Designing a minibinder against a Thermococcus nucleotidyltransferase

The target nucleotidyltransferase: MRDIIRKAIVETAEELGVEVKEIILFGSRARGDFRKDSDWDVLVVTKERIPRHVELELYKLVHRKLLFNGIKADILIISKDELEKVKDNKAYVYYYALKEGIKV

The starting 91-residue minibinder: MPTRAEERELERQARELRRLLDEYHRLVAGLPEEALEEPVAVYMPGVRNEDGNNIVAMERRDAANRILGQIFNVLVAVEIQLEEVERRLAQ

The site spans a target helix running through Arg52, Glu55, His63 and Phe68, a strand bearing Asp74 and Leu76, and a tyrosine-rich stretch from Ala91 to Tyr96. The binder lays its third helix against the helix and strand, while its second strand makes backbone hydrogen bonds to target Ala91 and Val93.

All structures and binding effects here are computed, not measured. Each mutant changes the binder and is compared with the template, the best design so far.

How would you characterise the impact of Asp62Ile on the bound state?

Prediction: The bound state is greatly destabilised. In the third helix, Asp62 hydrogen-bonds to target Tyr94, despite the like charge of target Glu55 nearby. Isoleucine cannot make that bond, which may be why the mutant has no reliable placement.

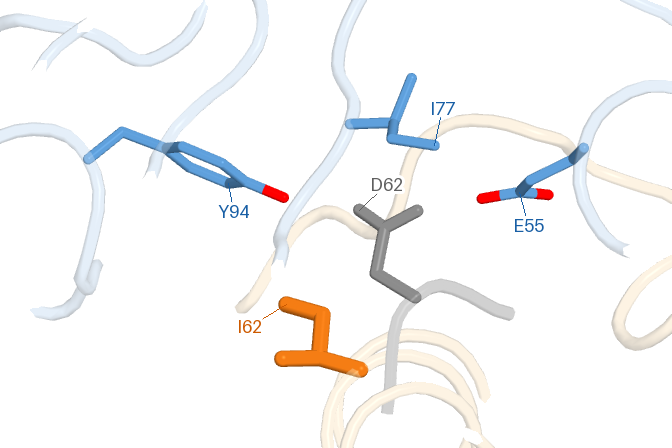
Asp62Ile, with the old side chain gray, the new one orange, and target Glu55, Ile77 and Tyr94 blue. Here and below, any dashes link polar atoms that lie close in one sampled model; the text goes by what most predictions agree on, which may be fewer bonds.

Weaker or stronger: the binder with Arg61Tyr?

Prediction: Much weaker. Arg61, also in the third helix, lies near target Arg49 and forms a salt bridge with target Glu55. With neutral tyrosine, no convincing complex emerges, suggesting that the bridge outweighs the repulsion.

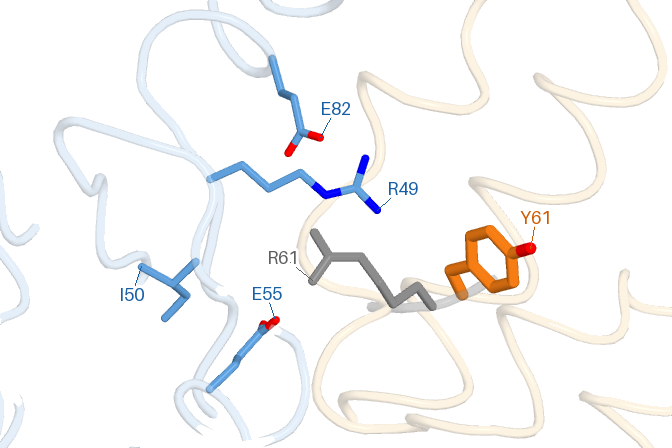
Arg61Tyr with target Arg49, Ile50, Glu55 and Glu82.

If we make Ile55Met, do we lose affinity?

Prediction: Yes, affinity falls. Ile55, in the second strand, has no lasting target contact, yet methionine leaves the docking uncertain. Beta-branched isoleucine may hold the strand in shape better.

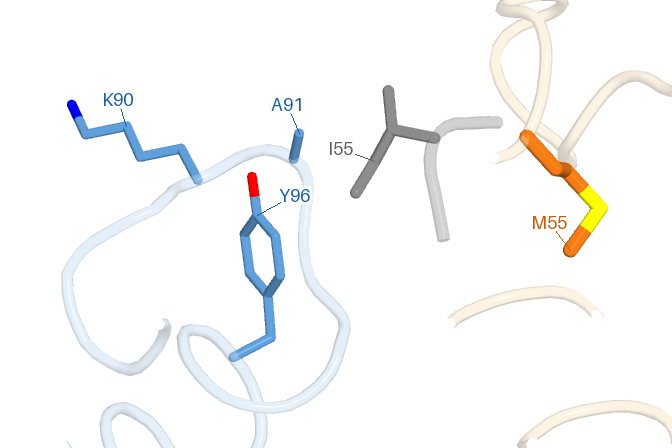
Ile55Met with target Lys90, Ala91 and Tyr96.

Does Asn49Val compromise binding relative to the template?

Prediction: No, it roughly matches it. Loop residue Asn49 rests against target Tyr96. With valine the binder shifts, and this position meets target Lys85, Val86 and Tyr92, making a backbone hydrogen bond to the last. Salt bridges to target Arg52 and Lys99 disappear while another forms to Arg49. The exchanges appear to cancel, and the starting design remains the template.

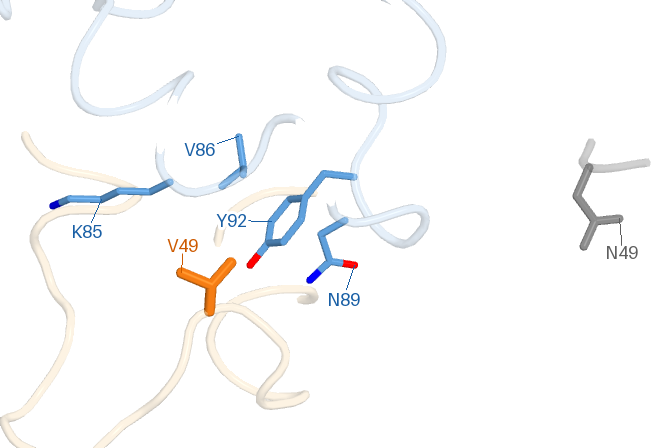
Asn49Val with target Lys85, Val86, Asn89 and Tyr92.

What does Ile67Ala do to the bound state?

Prediction: The bound state is greatly stabilised. Neither side chain at this third-helix position steadily touches the target. Elsewhere, binder His25 gains contact with target Leu56, and binder Glu33 switches its salt bridge from target Arg52 to Arg49, though some other contacts lapse. A smaller side chain may let the binder's helices settle differently. Ile67Ala joins the template.

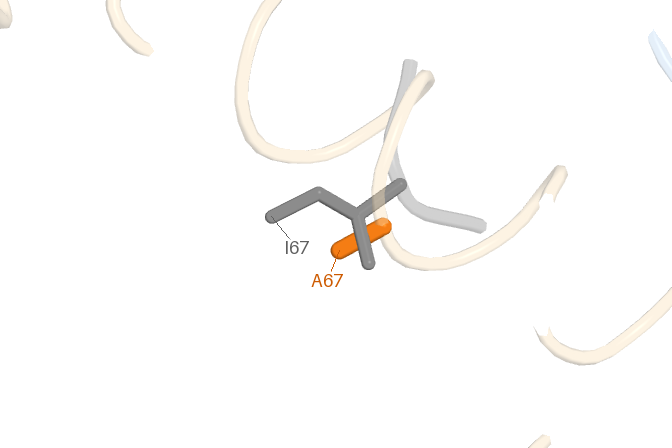
Ile67Ala, with no target residue close enough to draw.

Weaker or stronger: the binder with Pro39Val?

Prediction: Much weaker. Pro39, in the first strand, lies against target Tyr92, whereas the valine mutant cannot be placed with confidence. Proline's ring may both suit the aromatic surface and fix the local backbone.

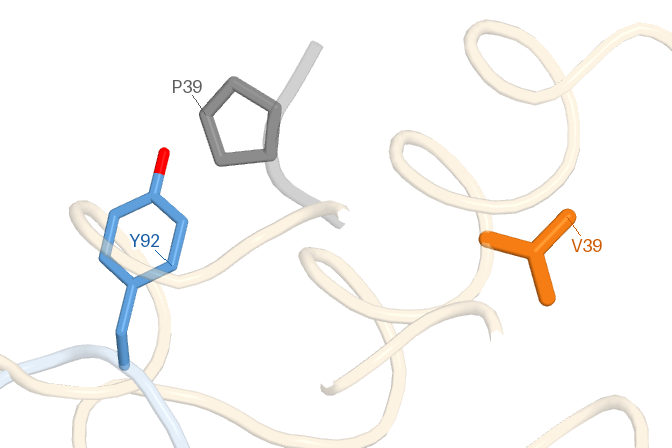
Pro39Val with target Tyr92.

If we make Val56Tyr, do we lose affinity?

Prediction: Yes, affinity falls sharply. Both side chains at this second-strand position touch target Val93 and Tyr96. Although new contacts appear elsewhere, binder Pro39 loses target Tyr92 and binder Met44 loses target Asp41. The bulky ring may disturb the surrounding fit.

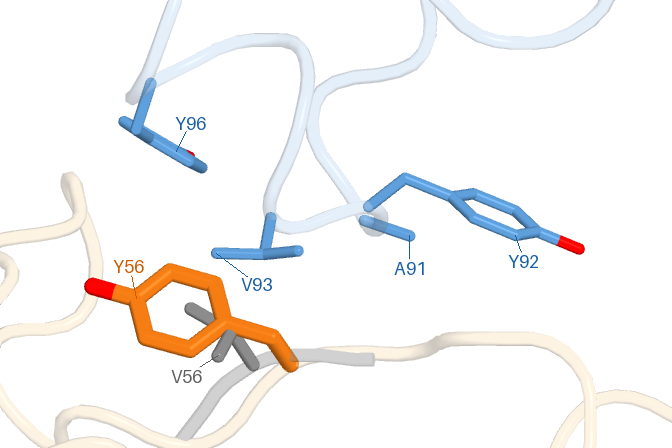
Val56Tyr with target Ala91, Tyr92, Val93 and Tyr96.

Does Asn49Gln compromise binding relative to the template?

Prediction: Yes, severely. Asparagine in this loop touches target Tyr96, but glutamine yields no dependable binding arrangement. Since valine is tolerated in the starting design, a short side chain may matter more than an amide.

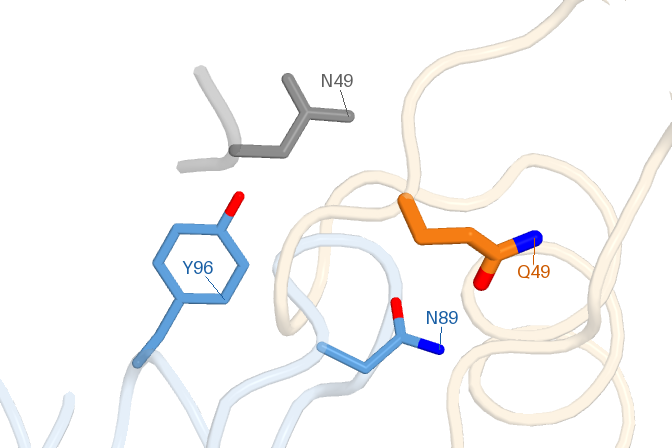
Asn49Gln with target Asn89 and Tyr96.

How would you characterise the impact of Phe72Asp on the bound state?

Prediction: The bound state is greatly destabilised. From the third helix, Phe72 presses against target Lys60, His63 and Arg64. Aspartate might seem suited to these basic residues, but it leaves the complex ill-defined. The patch probably favors a broad nonpolar partner for its histidine ring and hydrocarbon stems.

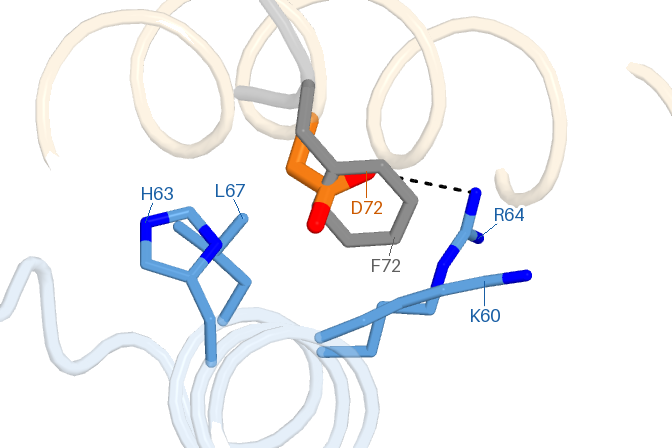
Phe72Asp with target Lys60, His63, Arg64 and Leu67.

Weaker or stronger: the binder with Glu83Gln?

Prediction: Stronger. Neither residue, late in the third helix, holds a target contact. Binder Met44 gains contact with target Asp74, while binder Glu79 and Ile80 lose target Arg64 and Phe68, respectively. These contacts do not explain why removing the charge helps. Glu83Gln is carried forward.

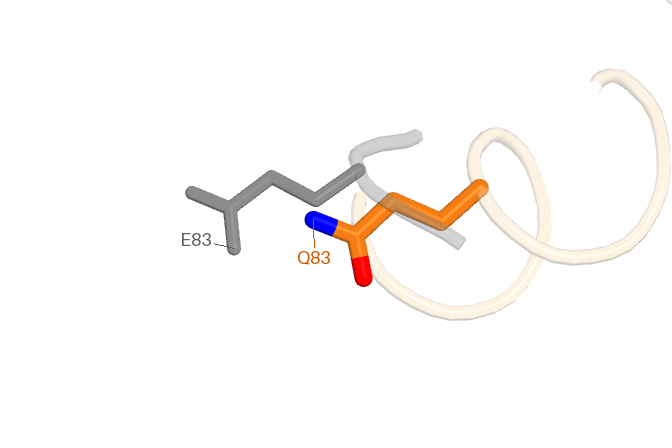
Glu83Gln, with no target residue within drawing range.

If we make Leu31Asp, do we lose affinity?

Prediction: No, affinity is about the same. This loop position has no steady target partner before or after. Binder Tyr24 and Glu59 gain hydrogen bonds to target Arg52 and Tyr92, perhaps offsetting losses that include binder Glu33's salt bridge to target Arg49. The change is not kept.

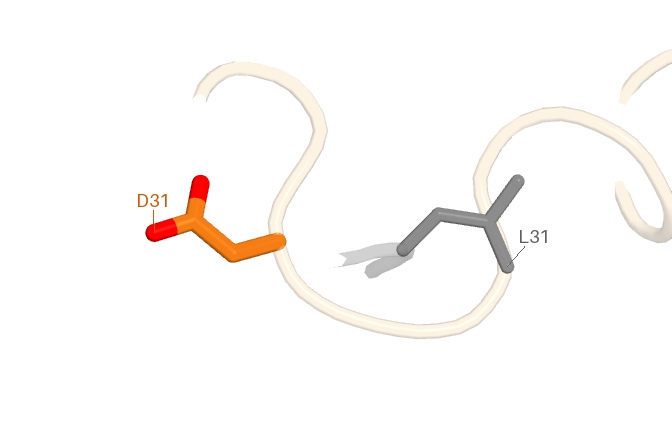
Leu31Asp, with no target residue near enough to show.

Does Glu59Arg compromise binding relative to the template?

Prediction: No, it roughly matches it. In the second strand, arginine turns repulsion from target Glu82 into a salt bridge, touches target Ile78 and keeps the backbone hydrogen bond to target Tyr94. Losses elsewhere, at target Leu56, Arg49 and Asp41, may cancel the local gain. The template stays as it is.

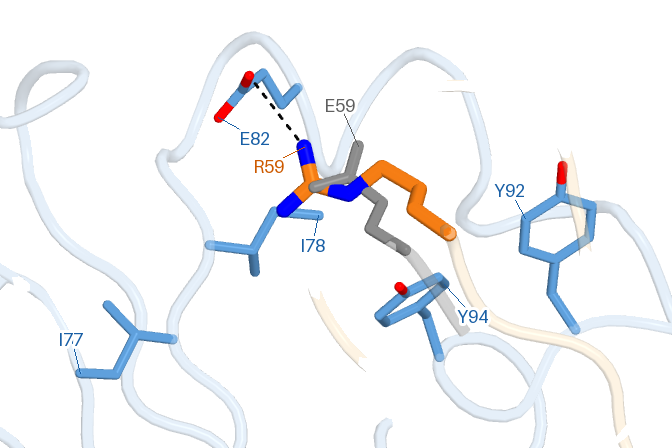
Glu59Arg with target Ile77, Ile78, Glu82, Tyr92 and Tyr94.

What does Leu31Lys do to the bound state?

Prediction: The bound state is stabilised. Like leucine, lysine in this loop makes no lasting target contact. Binder Asn65 gains a hydrogen bond to target Glu55, and binder Met44 and Phe72 meet target Leu76 and Tyr59, while some contacts lapse as they do with aspartate. Because aspartate brings no improvement, the benefit may be an indirect effect of lysine's charge or length. Leu31Lys joins the template.

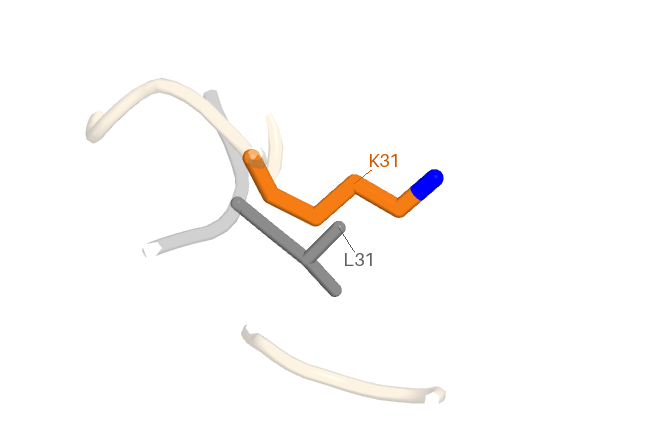
Leu31Lys, with no target residue close enough to draw.

Weaker or stronger: the binder with Arg48Tyr?

Prediction: Much weaker. Loop residue Arg48 only grazes target Arg31 and Tyr96, yet with tyrosine the binder finds no convincing position. Such faint contacts do not explain so large an effect.

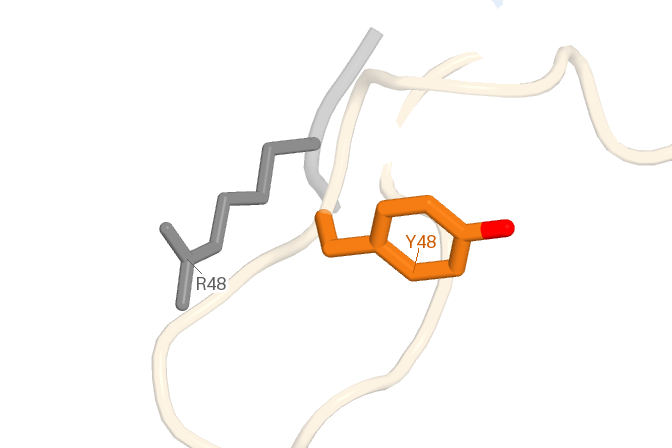
Arg48Tyr, with no target residue within drawing range.

If we make Met58Val, do we lose affinity?

Prediction: Yes, affinity falls. From the second strand, methionine reaches both target Leu76 and Val93. Valine keeps only the latter, and is probably too short to span this hydrophobic patch.

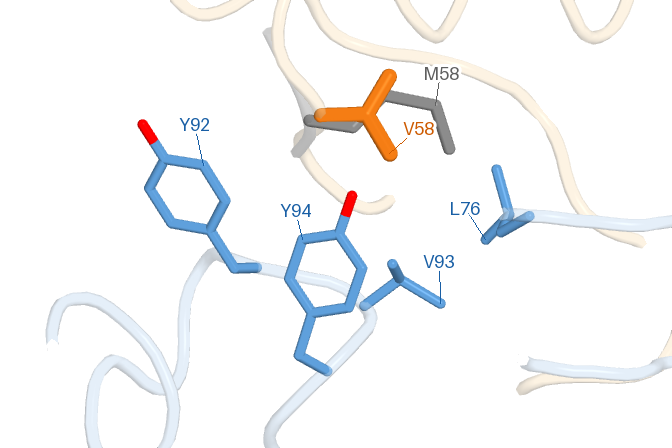
Met58Val with target Leu76, Tyr92, Val93 and Tyr94.

Does Gln13Met compromise binding relative to the template?

Prediction: No, it roughly matches it. Neither residue at this first-helix position steadily engages the target. The third helix gains a contact with target Leu56 and loses others at Ala73, Asp74 and Phe68, with little apparent net effect. The change is not kept.

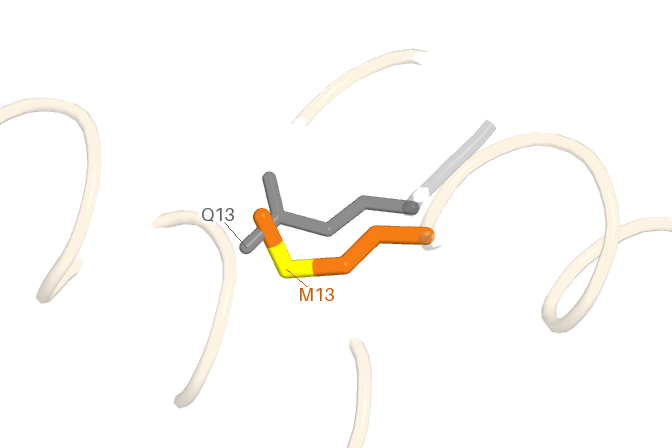
Gln13Met, with no target residue near enough to show.

The best design overall is Leu31Lys/Ile67Ala/Glu83Gln, with a confidently modelled interface and much better predicted binding than the start.

Its sequence: MPTRAEERELERQARELRRLLDEYHRLVAGKPEEALEEPVAVYMPGVRNEDGNNIVAMERRDAANRALGQIFNVLVAVEIQLQEVERRLAQ

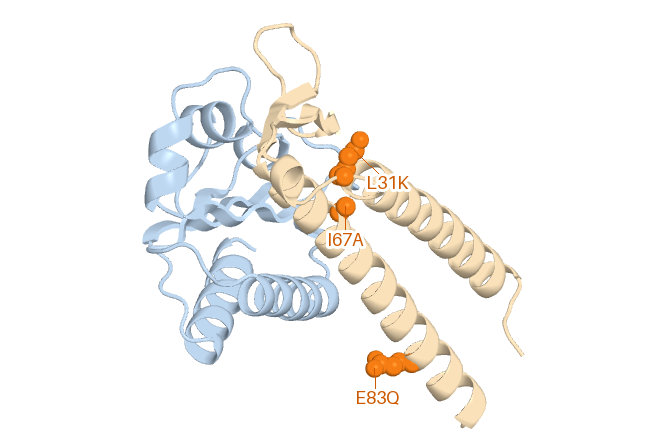
The final complex, with the target pale blue, the binder pale orange and the Leu31Lys/Ile67Ala/Glu83Gln side chains as orange spheres.

Against this target, the predictions favor a closely fitted strand beside target Val93. On the binder, Ala57 supplies backbone hydrogen bonds, position 56 suits a compact hydrophobic side chain, and position 58 one long enough to reach target Leu76. Supporting binder positions favor proline at 39, arginine at 48, a short side chain at 49 and isoleucine at 55.

Along the binder's third helix, the predictions favor arginine at 61, a hydrogen-bond acceptor for target Tyr94 at 62, and a large nonpolar ring at 72. The final model also pairs binder Asn65, Arg66, Asn73 and Glu79 with target Glu55, Asp74, His63 and Arg64, respectively, and sets binder Val76 and Ile80 against target Leu67 and Phe68, although no mutant tests these positions.

The predicted gains all arise outside direct contact, from lysine at binder position 31, alanine at 67 and glutamine at 83. At the interface itself, the predictions favor avoiding extra bulk at 56, extra length at 49, a shorter side chain at 58, uncharged hydrophobic replacements at 61 and 62, and an acid at 72.